# Editing a minibinder against a putative pre-16S rRNA nuclease

The target is a putative pre-16S rRNA nuclease from Chloroflexota.

Target sequence: MRELAIADTGRLLGVDYGDARIGLAISDPTGTIATPIEAIKAAGLADAENISKIATEIEARGIVVGLPLSLDGSQGLAARKVNAFCARLRKTTDLQVIAWDERMTTVAAHSLLRAAGKSPSKARGKERGKIDSASAAIILDSYMQSISNKH

Starting binder sequence: SKAALRAELERLKQQNRGHFAEFRVLVKGAERNGLEDDPDYEGAFHYHYDKVMANNAKMKRTIEKLEQ

The predicted pose of the binder on its target:
């Protein structure tokens, strides 16, 4: 009891809240590995109940929701929607809900493909849940890194 | 040895941070530019996604071995 046992960290649920789909990720019990899991369809006001149920099923200690602030730190429409969702979620669950600033990205990516985009998107676009859930894993990993650095 | 297992776990975590950084730039760039369905973006998504999933499986096995 006198040490912070690893069981005290518990699993975290990462959330990329979107208008059509909600991306999800789960940490391992030590808070080290962020793993994408199956995204769900957005259901408006029912989203908070649906996420709270998932958090209970995985025995999460907390829920981390990405907050898409503008680059200057101001809140646009997307950030306000996330804050409203977080407020509903806090009324639905006793778990800690963290709105995590998505601007904490490491950028050194070679990353923007020169897109001439015309391939049939159906084969890849139907995997949109994986994209949303990978985004949730990024959010969760960023948060877990931040709490490791704080000691 | 347990020292080798811890080194492997740390290596895999570092690789994943690289993939996460690339993935985040791709996702946000695609969303901002309306390119989510572009096959070049999708290919880059799936490359990094698959790498992360493979590394997570290796890390899980490594953690299990450390707990033995």

All structures and outcomes described here are computed predictions that have not been checked by measurement.

## V27A

The first design introduces V27A in helix 1 and ranks about the same as its parent, the best design so far, which here is the starting binder. The binder's Val27 only grazes target Ile131. Alanine makes no lasting contact, and the binder shifts on the target. So light a touch apparently contributes little in this setting, and the edit is not kept.

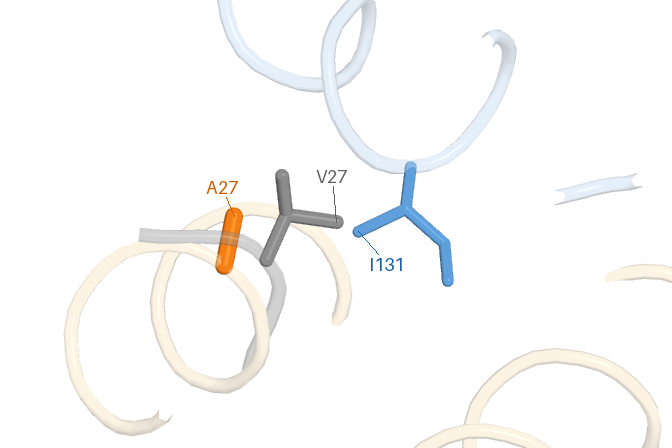
V27A near target Ile131, with the old binder laid onto the new pose, the old side chain gray, the new one orange and the target blue. Each close-up shows one of several predicted models, with close polar atoms joined by dashes; the text follows the consensus of the predictions, so the two can differ.

## D38S

D38S, in the loop between the binder's helices, is predicted to be tolerated, without gain. Neither aspartate nor serine engages the target steadily, which may be why removing the charge matters little even though the binder moves. The parent keeps Asp38.

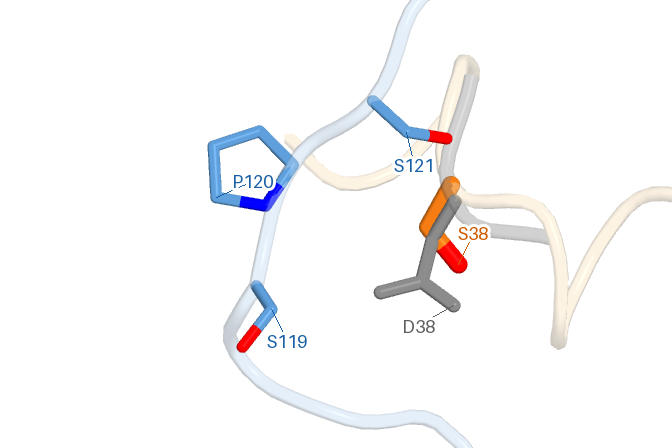
D38S near target Ser119, Pro120 and Ser121, with the old binder laid onto the new pose.

## D40E

With D40E in helix 2, the ranking is essentially unchanged. Binder Asp40 has no stable partner on the target, while the longer glutamate just reaches target Ala116. Elsewhere, binder Glu36 loses contact with target Arg128. A carboxylate has little to gain beside a methyl group, and the parent stays as it is.

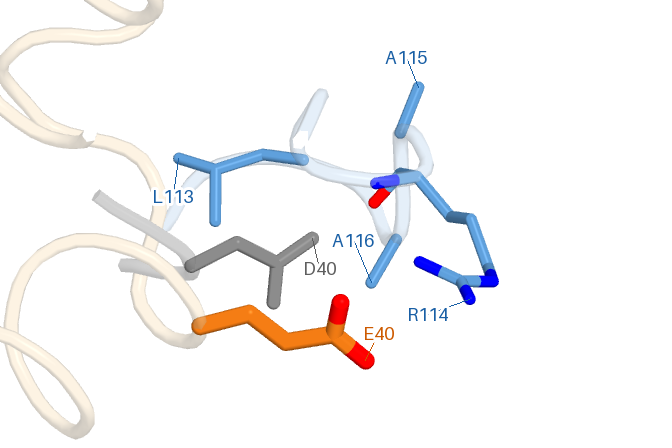
D40E beside target residues Leu113 to Ala116.

## R17I and E31R

The design combining R17I and E31R, both in helix 1, ranks better. Binder Ile17 lies against target Gln145, as the arginine does in the parent. At binder position 31, a glutamate with no steady contact gives way to an arginine that forms a salt bridge with target Asp16 and a hydrogen bond to target Ser135.

The binder also repositions. Its Val25, Val27 and Lys28 gain contacts with target Leu112, Ile138 and Met104, respectively, while losses include the hydrogen bond from its Arg24 to target Thr105. Charge pairing at position 31 is a plausible source of the gain, but neither edit is tested alone. Both pass into the new parent.

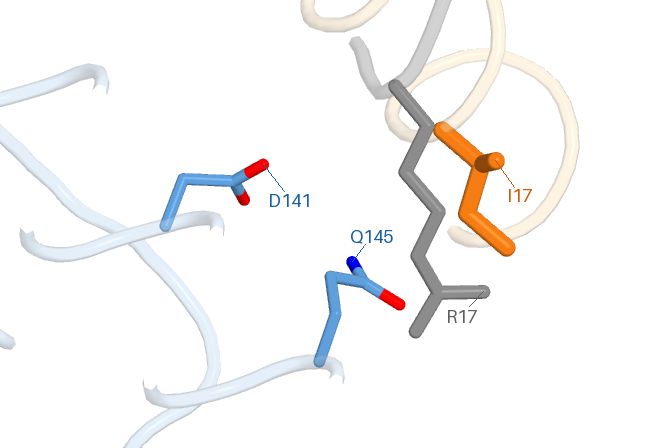
R17I beside target Asp141 and Gln145.

## V25Y and E42Y

Together, V25Y in helix 1 and E42Y in helix 2 are computed to be highly unfavorable. In the parent, Val25 nestles among target Met104, Ala108 and Leu112, and binder Glu42 brushes target Arg124. The edited binder cannot be placed reliably, so its contacts are unknown. A tyrosine ring may be too large for the space around Val25, though either edit could be responsible. Both are dropped.

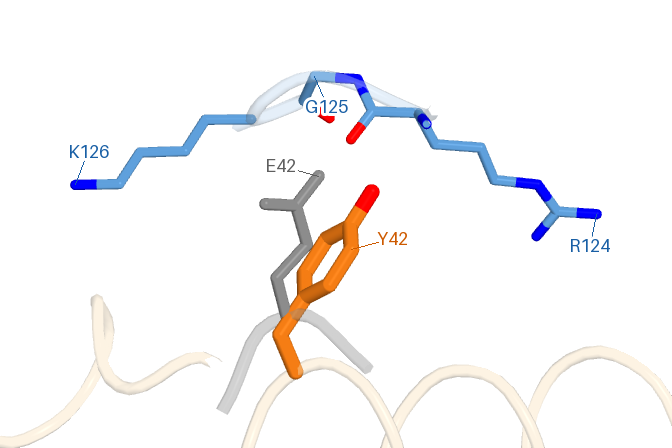
E42Y, laid onto the parent's pose, near target Arg124, Gly125 and Lys126.

## A44I

A44I in helix 2 ranks far worse than the parent. The methyl group of binder Ala44 rests against target Leu113, and with isoleucine there is no dependable prediction of the complex. A bulky, branched side chain probably prevents close approach here, even though it is hydrophobic like its partner. Alanine is retained.

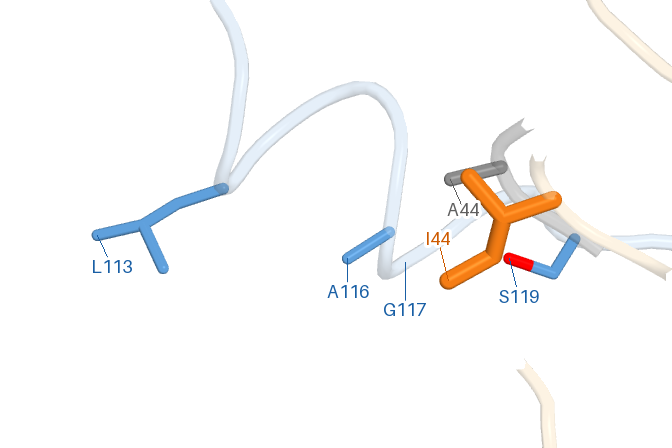
A44I near target Leu113, Ala116, Gly117 and Ser119.

## Y41F and E42L

The neighboring helix 2 edits Y41F and E42L are predicted to be strongly advantageous. Binder Tyr41 contacts target Leu113, whereas phenylalanine, lacking the hydroxyl, meets target Ile131. At binder position 42, the glutamate's glancing contact with target Arg124 is replaced by leucine resting on target Ala123.

Salt bridges also form from binder Arg31 to target Asp132 and from binder Asp37 to target Arg128. Against this, binder Glu36 approaches the like-charged target Asp132, and binder Arg32 and Ala44 leave target Leu71 and Leu113. Better nonpolar packing and the added charge pairs seem to outweigh these costs, although each edit's share is unknown. This design becomes the parent.

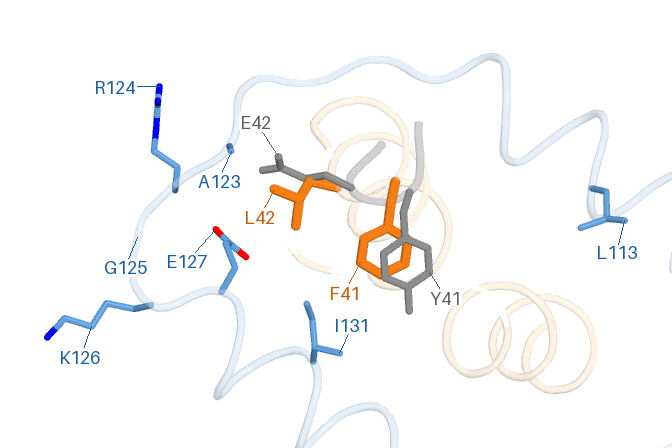
Y41F and E42L among target Leu113, Ala123, Arg124 and Ile131.

## F23L

F23L in helix 1 is computed to be favorable. Binder Phe23 touches target Ala134 and Ile138, and leucine keeps only Ile138. As the binder shifts, its Val27 leaves target Ile138, but its Ile17 reaches target Val107, and its Glu22 meets target Ala109 and hydrogen bonds to the backbone of target His110. The smaller side chain may let helix 1 settle against this target loop, so that a local loss brings gains elsewhere. Leu23 is carried into the new parent.

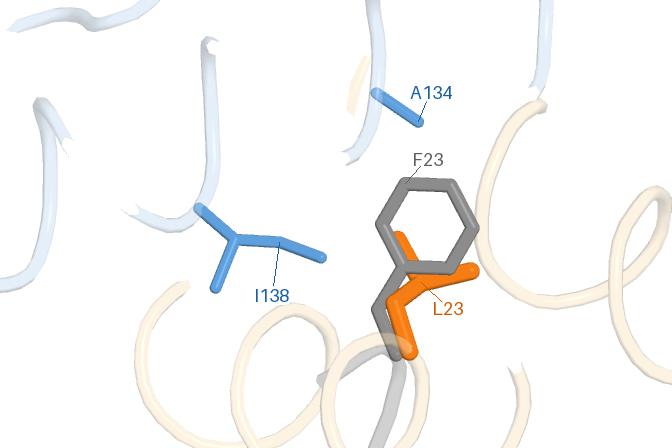
F23L beside target Ala134 and Ile138.

## E36S and Y49K

Pairing E36S in the loop with Y49K in helix 2 gives a design that ranks far worse. Binder Glu36 lies against target Arg128 and Ile131, near target Asp132. Serine removes the like charge but touches only target Ala123, and the salt bridge between binder Asp37 and target Arg128 disappears. Binder Tyr49 spans target Pro36, Lys130 and Ala134, whereas lysine finds no steady partner. Losing the broad ring and disturbing the loop could each contribute, and neither edit is kept.

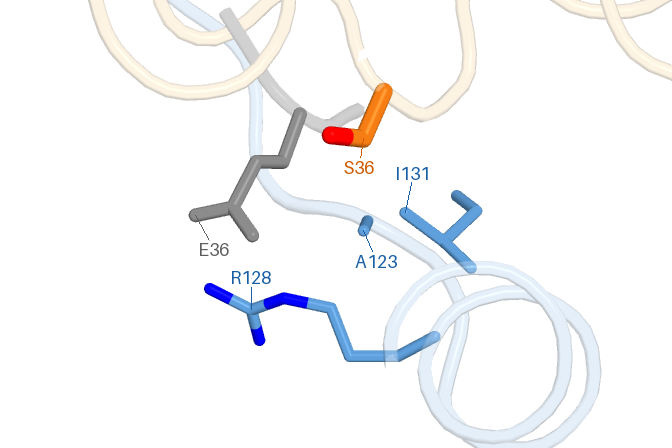
E36S near target Ala123, Arg128 and Ile131.

## F20Y and E22Y

In helix 1, F20Y with E22Y is predicted to be severely damaging. Binder Tyr20 preserves the phenylalanine's contacts with target Ala137, Ile138 and Asp141 and adds a hydrogen bond to the backbone of target Ala34. Binder Tyr22 trades the glutamate's partners, target Ala109, His110 and Ser111, for target Leu112, Leu113 and Ala116.

The binder moves, and its Leu23 loses target Ile138. The new contacts do not explain so large a drop, although accommodating the tyrosines may draw helix 1 out of a better position. The parent is unchanged.

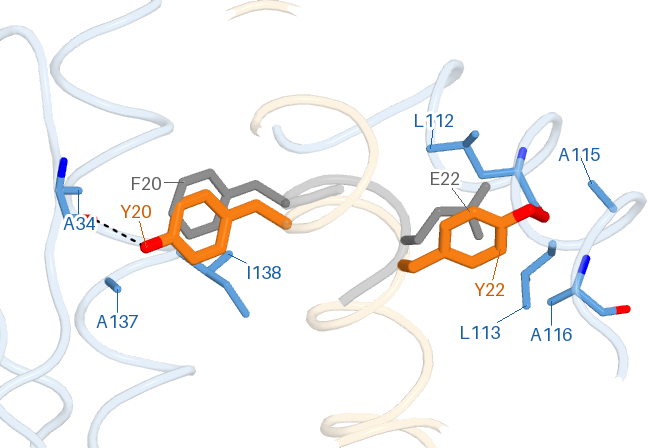
F20Y and E22Y with target Ala34, Leu112, Leu113, Ala116, Ala137 and Ile138.

## F20L

On its own, F20L in helix 1 ranks far worse. Leucine still reaches target Ile138 and Asp141 but misses target Ala137. Binder Glu22 and Glu36 also lose their contacts with target Ala109 and Ile131. Hydrophobicity alone appears insufficient here: the flat ring probably covers the target helix in a way that leucine cannot. Phe20 stays.

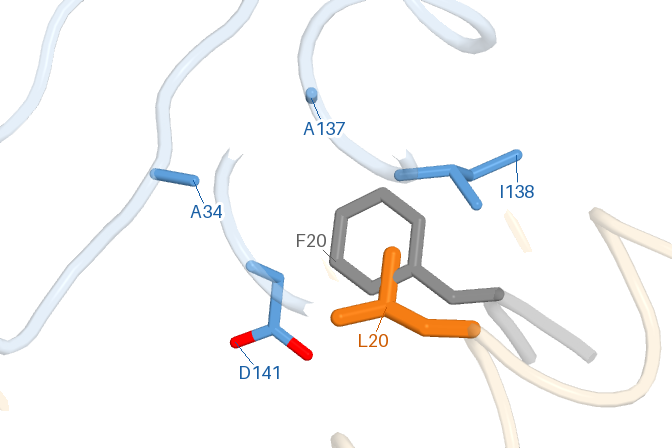
F20L near target Ala34, Ala137, Ile138 and Asp141.

## E67Q

Near the end of helix 2, E67Q is computed to be neutral. Glutamate and glutamine both skim target Thr30, suggesting that charge matters little at this edge. Binder Lys13, Glu22 and Asp37 lose contacts with target Thr32, Ala109 and Ala123 at no evident cost. The edit is not adopted.

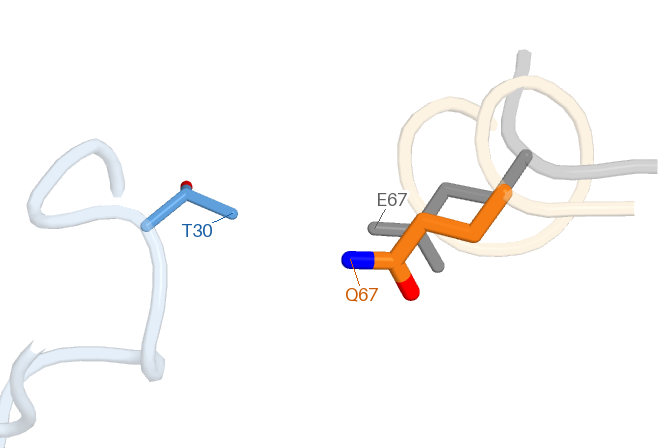
E67Q beside target Thr30.

## R24V and G43K

The design with R24V in helix 1 and G43K in helix 2 is computed to be very unfavorable. Binder Arg24 hydrogen bonds to the backbone of target Glu102 and lies along target Thr105 and Ile138. Valine retains only Ile138, and binder Ile17 and Glu22 lose contacts with the target loop. Binder position 43 has no steady contact as either glycine or lysine. The loss of a polar group at position 24 may matter, but an indirect effect of the lysine cannot be excluded. Both edits are discarded.

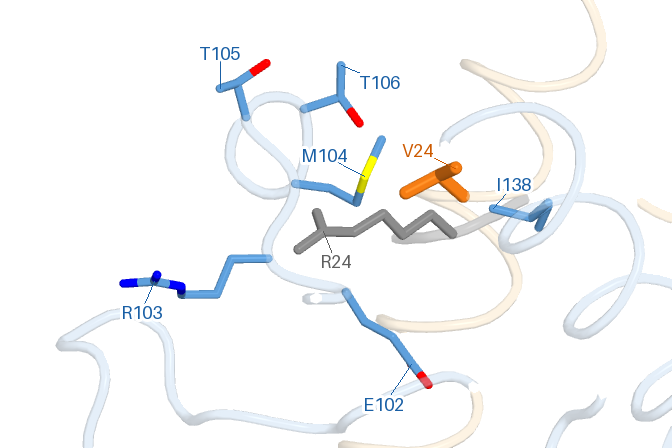
R24V near target Glu102 to Thr106 and Ile138.

## F20I

F20I in helix 1 is predicted to be highly damaging. Isoleucine touches target Asp141 but neither Ala137 nor Ile138. The binder shifts, with its Ile17 and Ala21 leaving target Val107 and its Glu22 leaving target Ala109. As with leucine, an aliphatic side chain seems unable to replace the ring, and branching close to the backbone may also suit the helix poorly. The parent keeps Phe20.

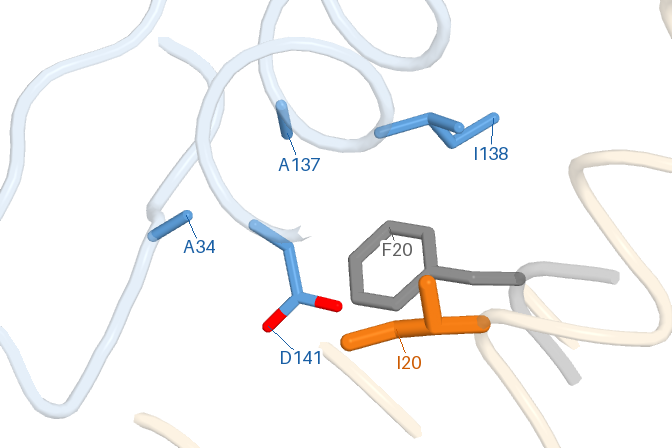
F20I near target Ala34, Ala137, Ile138 and Asp141.

## A21M

The helix 1 edit A21M ranks worse. Binder Ala21 fits against target Val107 and Ala109, while methionine holds no stable contact. Binder Ile17 and Glu22 lose contacts along the same target loop, although binder Arg24 and Lys28 gain target Met104. The loop probably sits too close to admit a long side chain, and alanine is kept.

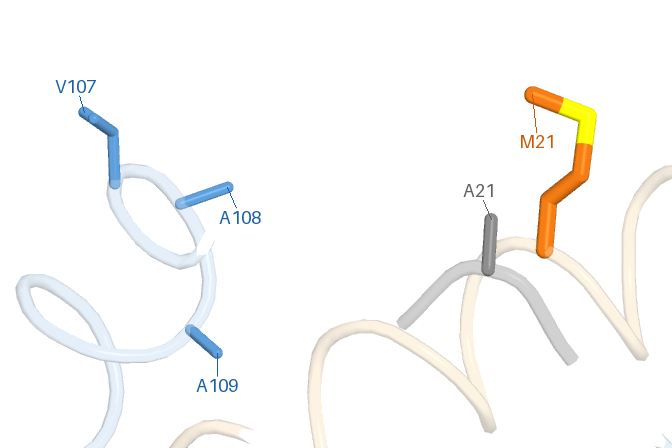
A21M beside target Val107, Ala108 and Ala109.

## Y47F

Y47F in helix 2 leaves the ranking about level. Neither ring engages the target consistently, so the hydroxyl appears dispensable. The hydrogen bond from binder Arg24 to the backbone of target Glu102 is lost without a clear penalty, suggesting that this particular bond is not essential. The parent remains in place.

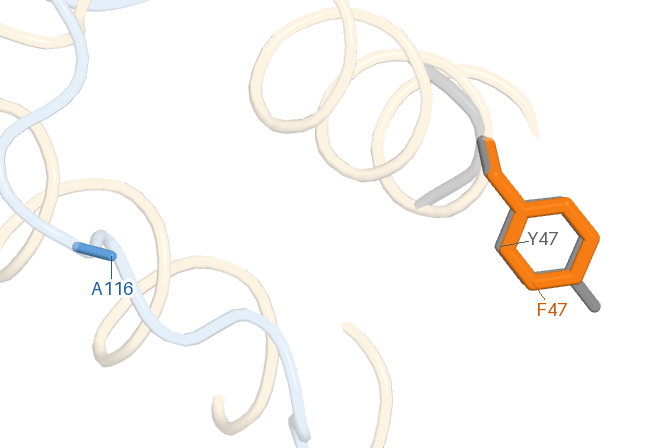
Y47F near target Ala116.

## L35D and L42T

L35D in the loop and L42T in helix 2 are jointly computed to be unfavorable. Binder position 35 has no lasting target contact before or after. At binder position 42, threonine gives up the leucine's contact with target Ala123, and binder Glu36 slips from target Arg128. Reduced nonpolar packing is a reasonable explanation, though another aspartate in an already acidic loop could also be costly. Neither edit goes forward.

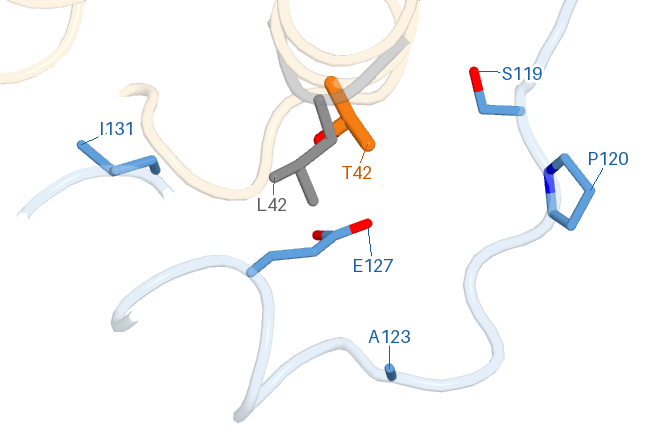
L42T among target Ser119, Pro120, Ala123, Glu127 and Ile131.

## R24D and E36L

The combination of R24D in helix 1 and E36L in the loop is predicted to be tolerated, ranking alongside the parent. Binder Asp24 keeps contact with target Ile138 and hydrogen bonds to target Thr105, while binder Lys28 takes over the bond to the backbone of target Glu102. Binder Leu36 preserves the contacts with target Arg128 and Ile131 without placing a negative charge near target Asp132.

Binder Ile17, Ala21 and Glu22 lose contacts at target Val107 and Ala109. Gains and losses may cancel, or both edits may be nearly neutral. The parent is retained.

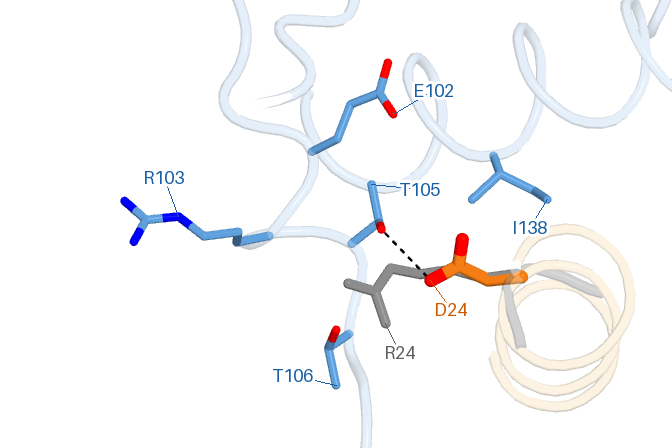
R24D near target Glu102, Thr105 and Ile138.

## L26F and N56M

With L26F in helix 1 and N56M in helix 2, the design ranks far worse. Binder Leu26 lightly touches target Leu113 and Arg114, and phenylalanine sits more fully against target Leu112 and Leu113. Binder Asn56 contacts target Ile33 and hydrogen bonds to target Thr35 and the backbone of target Ala34. Methionine lies against Ile33 and Ala34 but loses those bonds.

The binder also shifts, giving up contacts with target Val107 and Ala109. The missing amide is a likely cause, although the larger ring at position 26 could displace helix 1. Both edits are rejected.

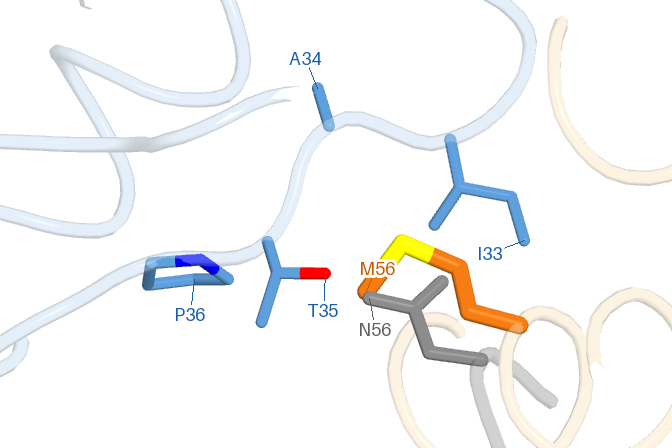
N56M beside target Ile33, Ala34, Thr35 and Pro36.

## The final design: R17I, F23L, E31R, Y41F and E42L

The best design overall is the parent established by F23L, which also carries R17I, E31R, Y41F and E42L. It ranks far better than the starting binder, and its interface is predicted with confidence.

Final binder sequence: SKAALRAELERLKQQNIGHFAELRVLVKGARRNGLEDDPDFLGAFHYHYDKVMANNAKMKRTIEKLEQ

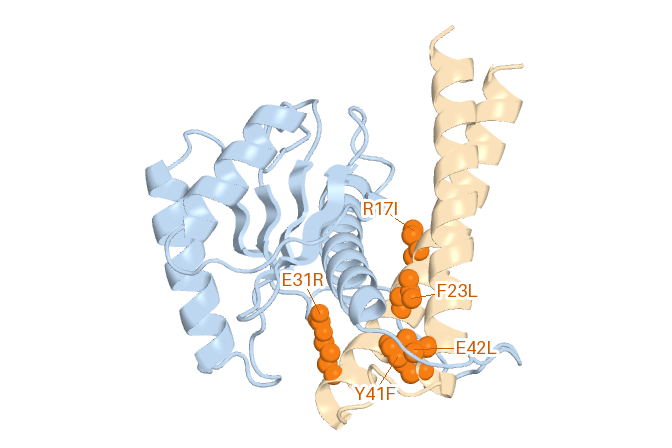
The final complex, with the target pale blue, the binder pale orange and the side chains that differ from the start as orange spheres.

## What this target wants from a binder

The predictions favor a closely fitted nonpolar face against the target's helical surface from Lys130 to Asp141. The binder supplies it through Phe20, Leu23, Val27, Phe41, Phe45 and Tyr49. Single edits give the clearest preferences: phenylalanine over leucine or isoleucine at position 20, leucine over phenylalanine at 23, and a small alanine at 21, facing target Val107 and Ala109.

Paired edits give less certain support to binder Ile17 near target Val107 and Gln145, binder Leu42 on target Ala123, and a positive binder Arg31 at target Asp16 and Asp132. They also point to a ring at binder position 49, a hydrogen-bonding amide at 56 and a polar side chain at 24. Binder Asp37 pairs with target Arg128, and binder Met59 and Ile63 cover target Ile33, though these positions are not varied.

The predictions disfavor extra bulk where the binder approaches closely, as at position 21 and, in the parent tested, 44. They also caution against the paired tyrosine edits at 20 and 22 or at 25 and 42. Conservative edits at peripheral binder positions 38, 40, 47 and 67 are expected to make little difference.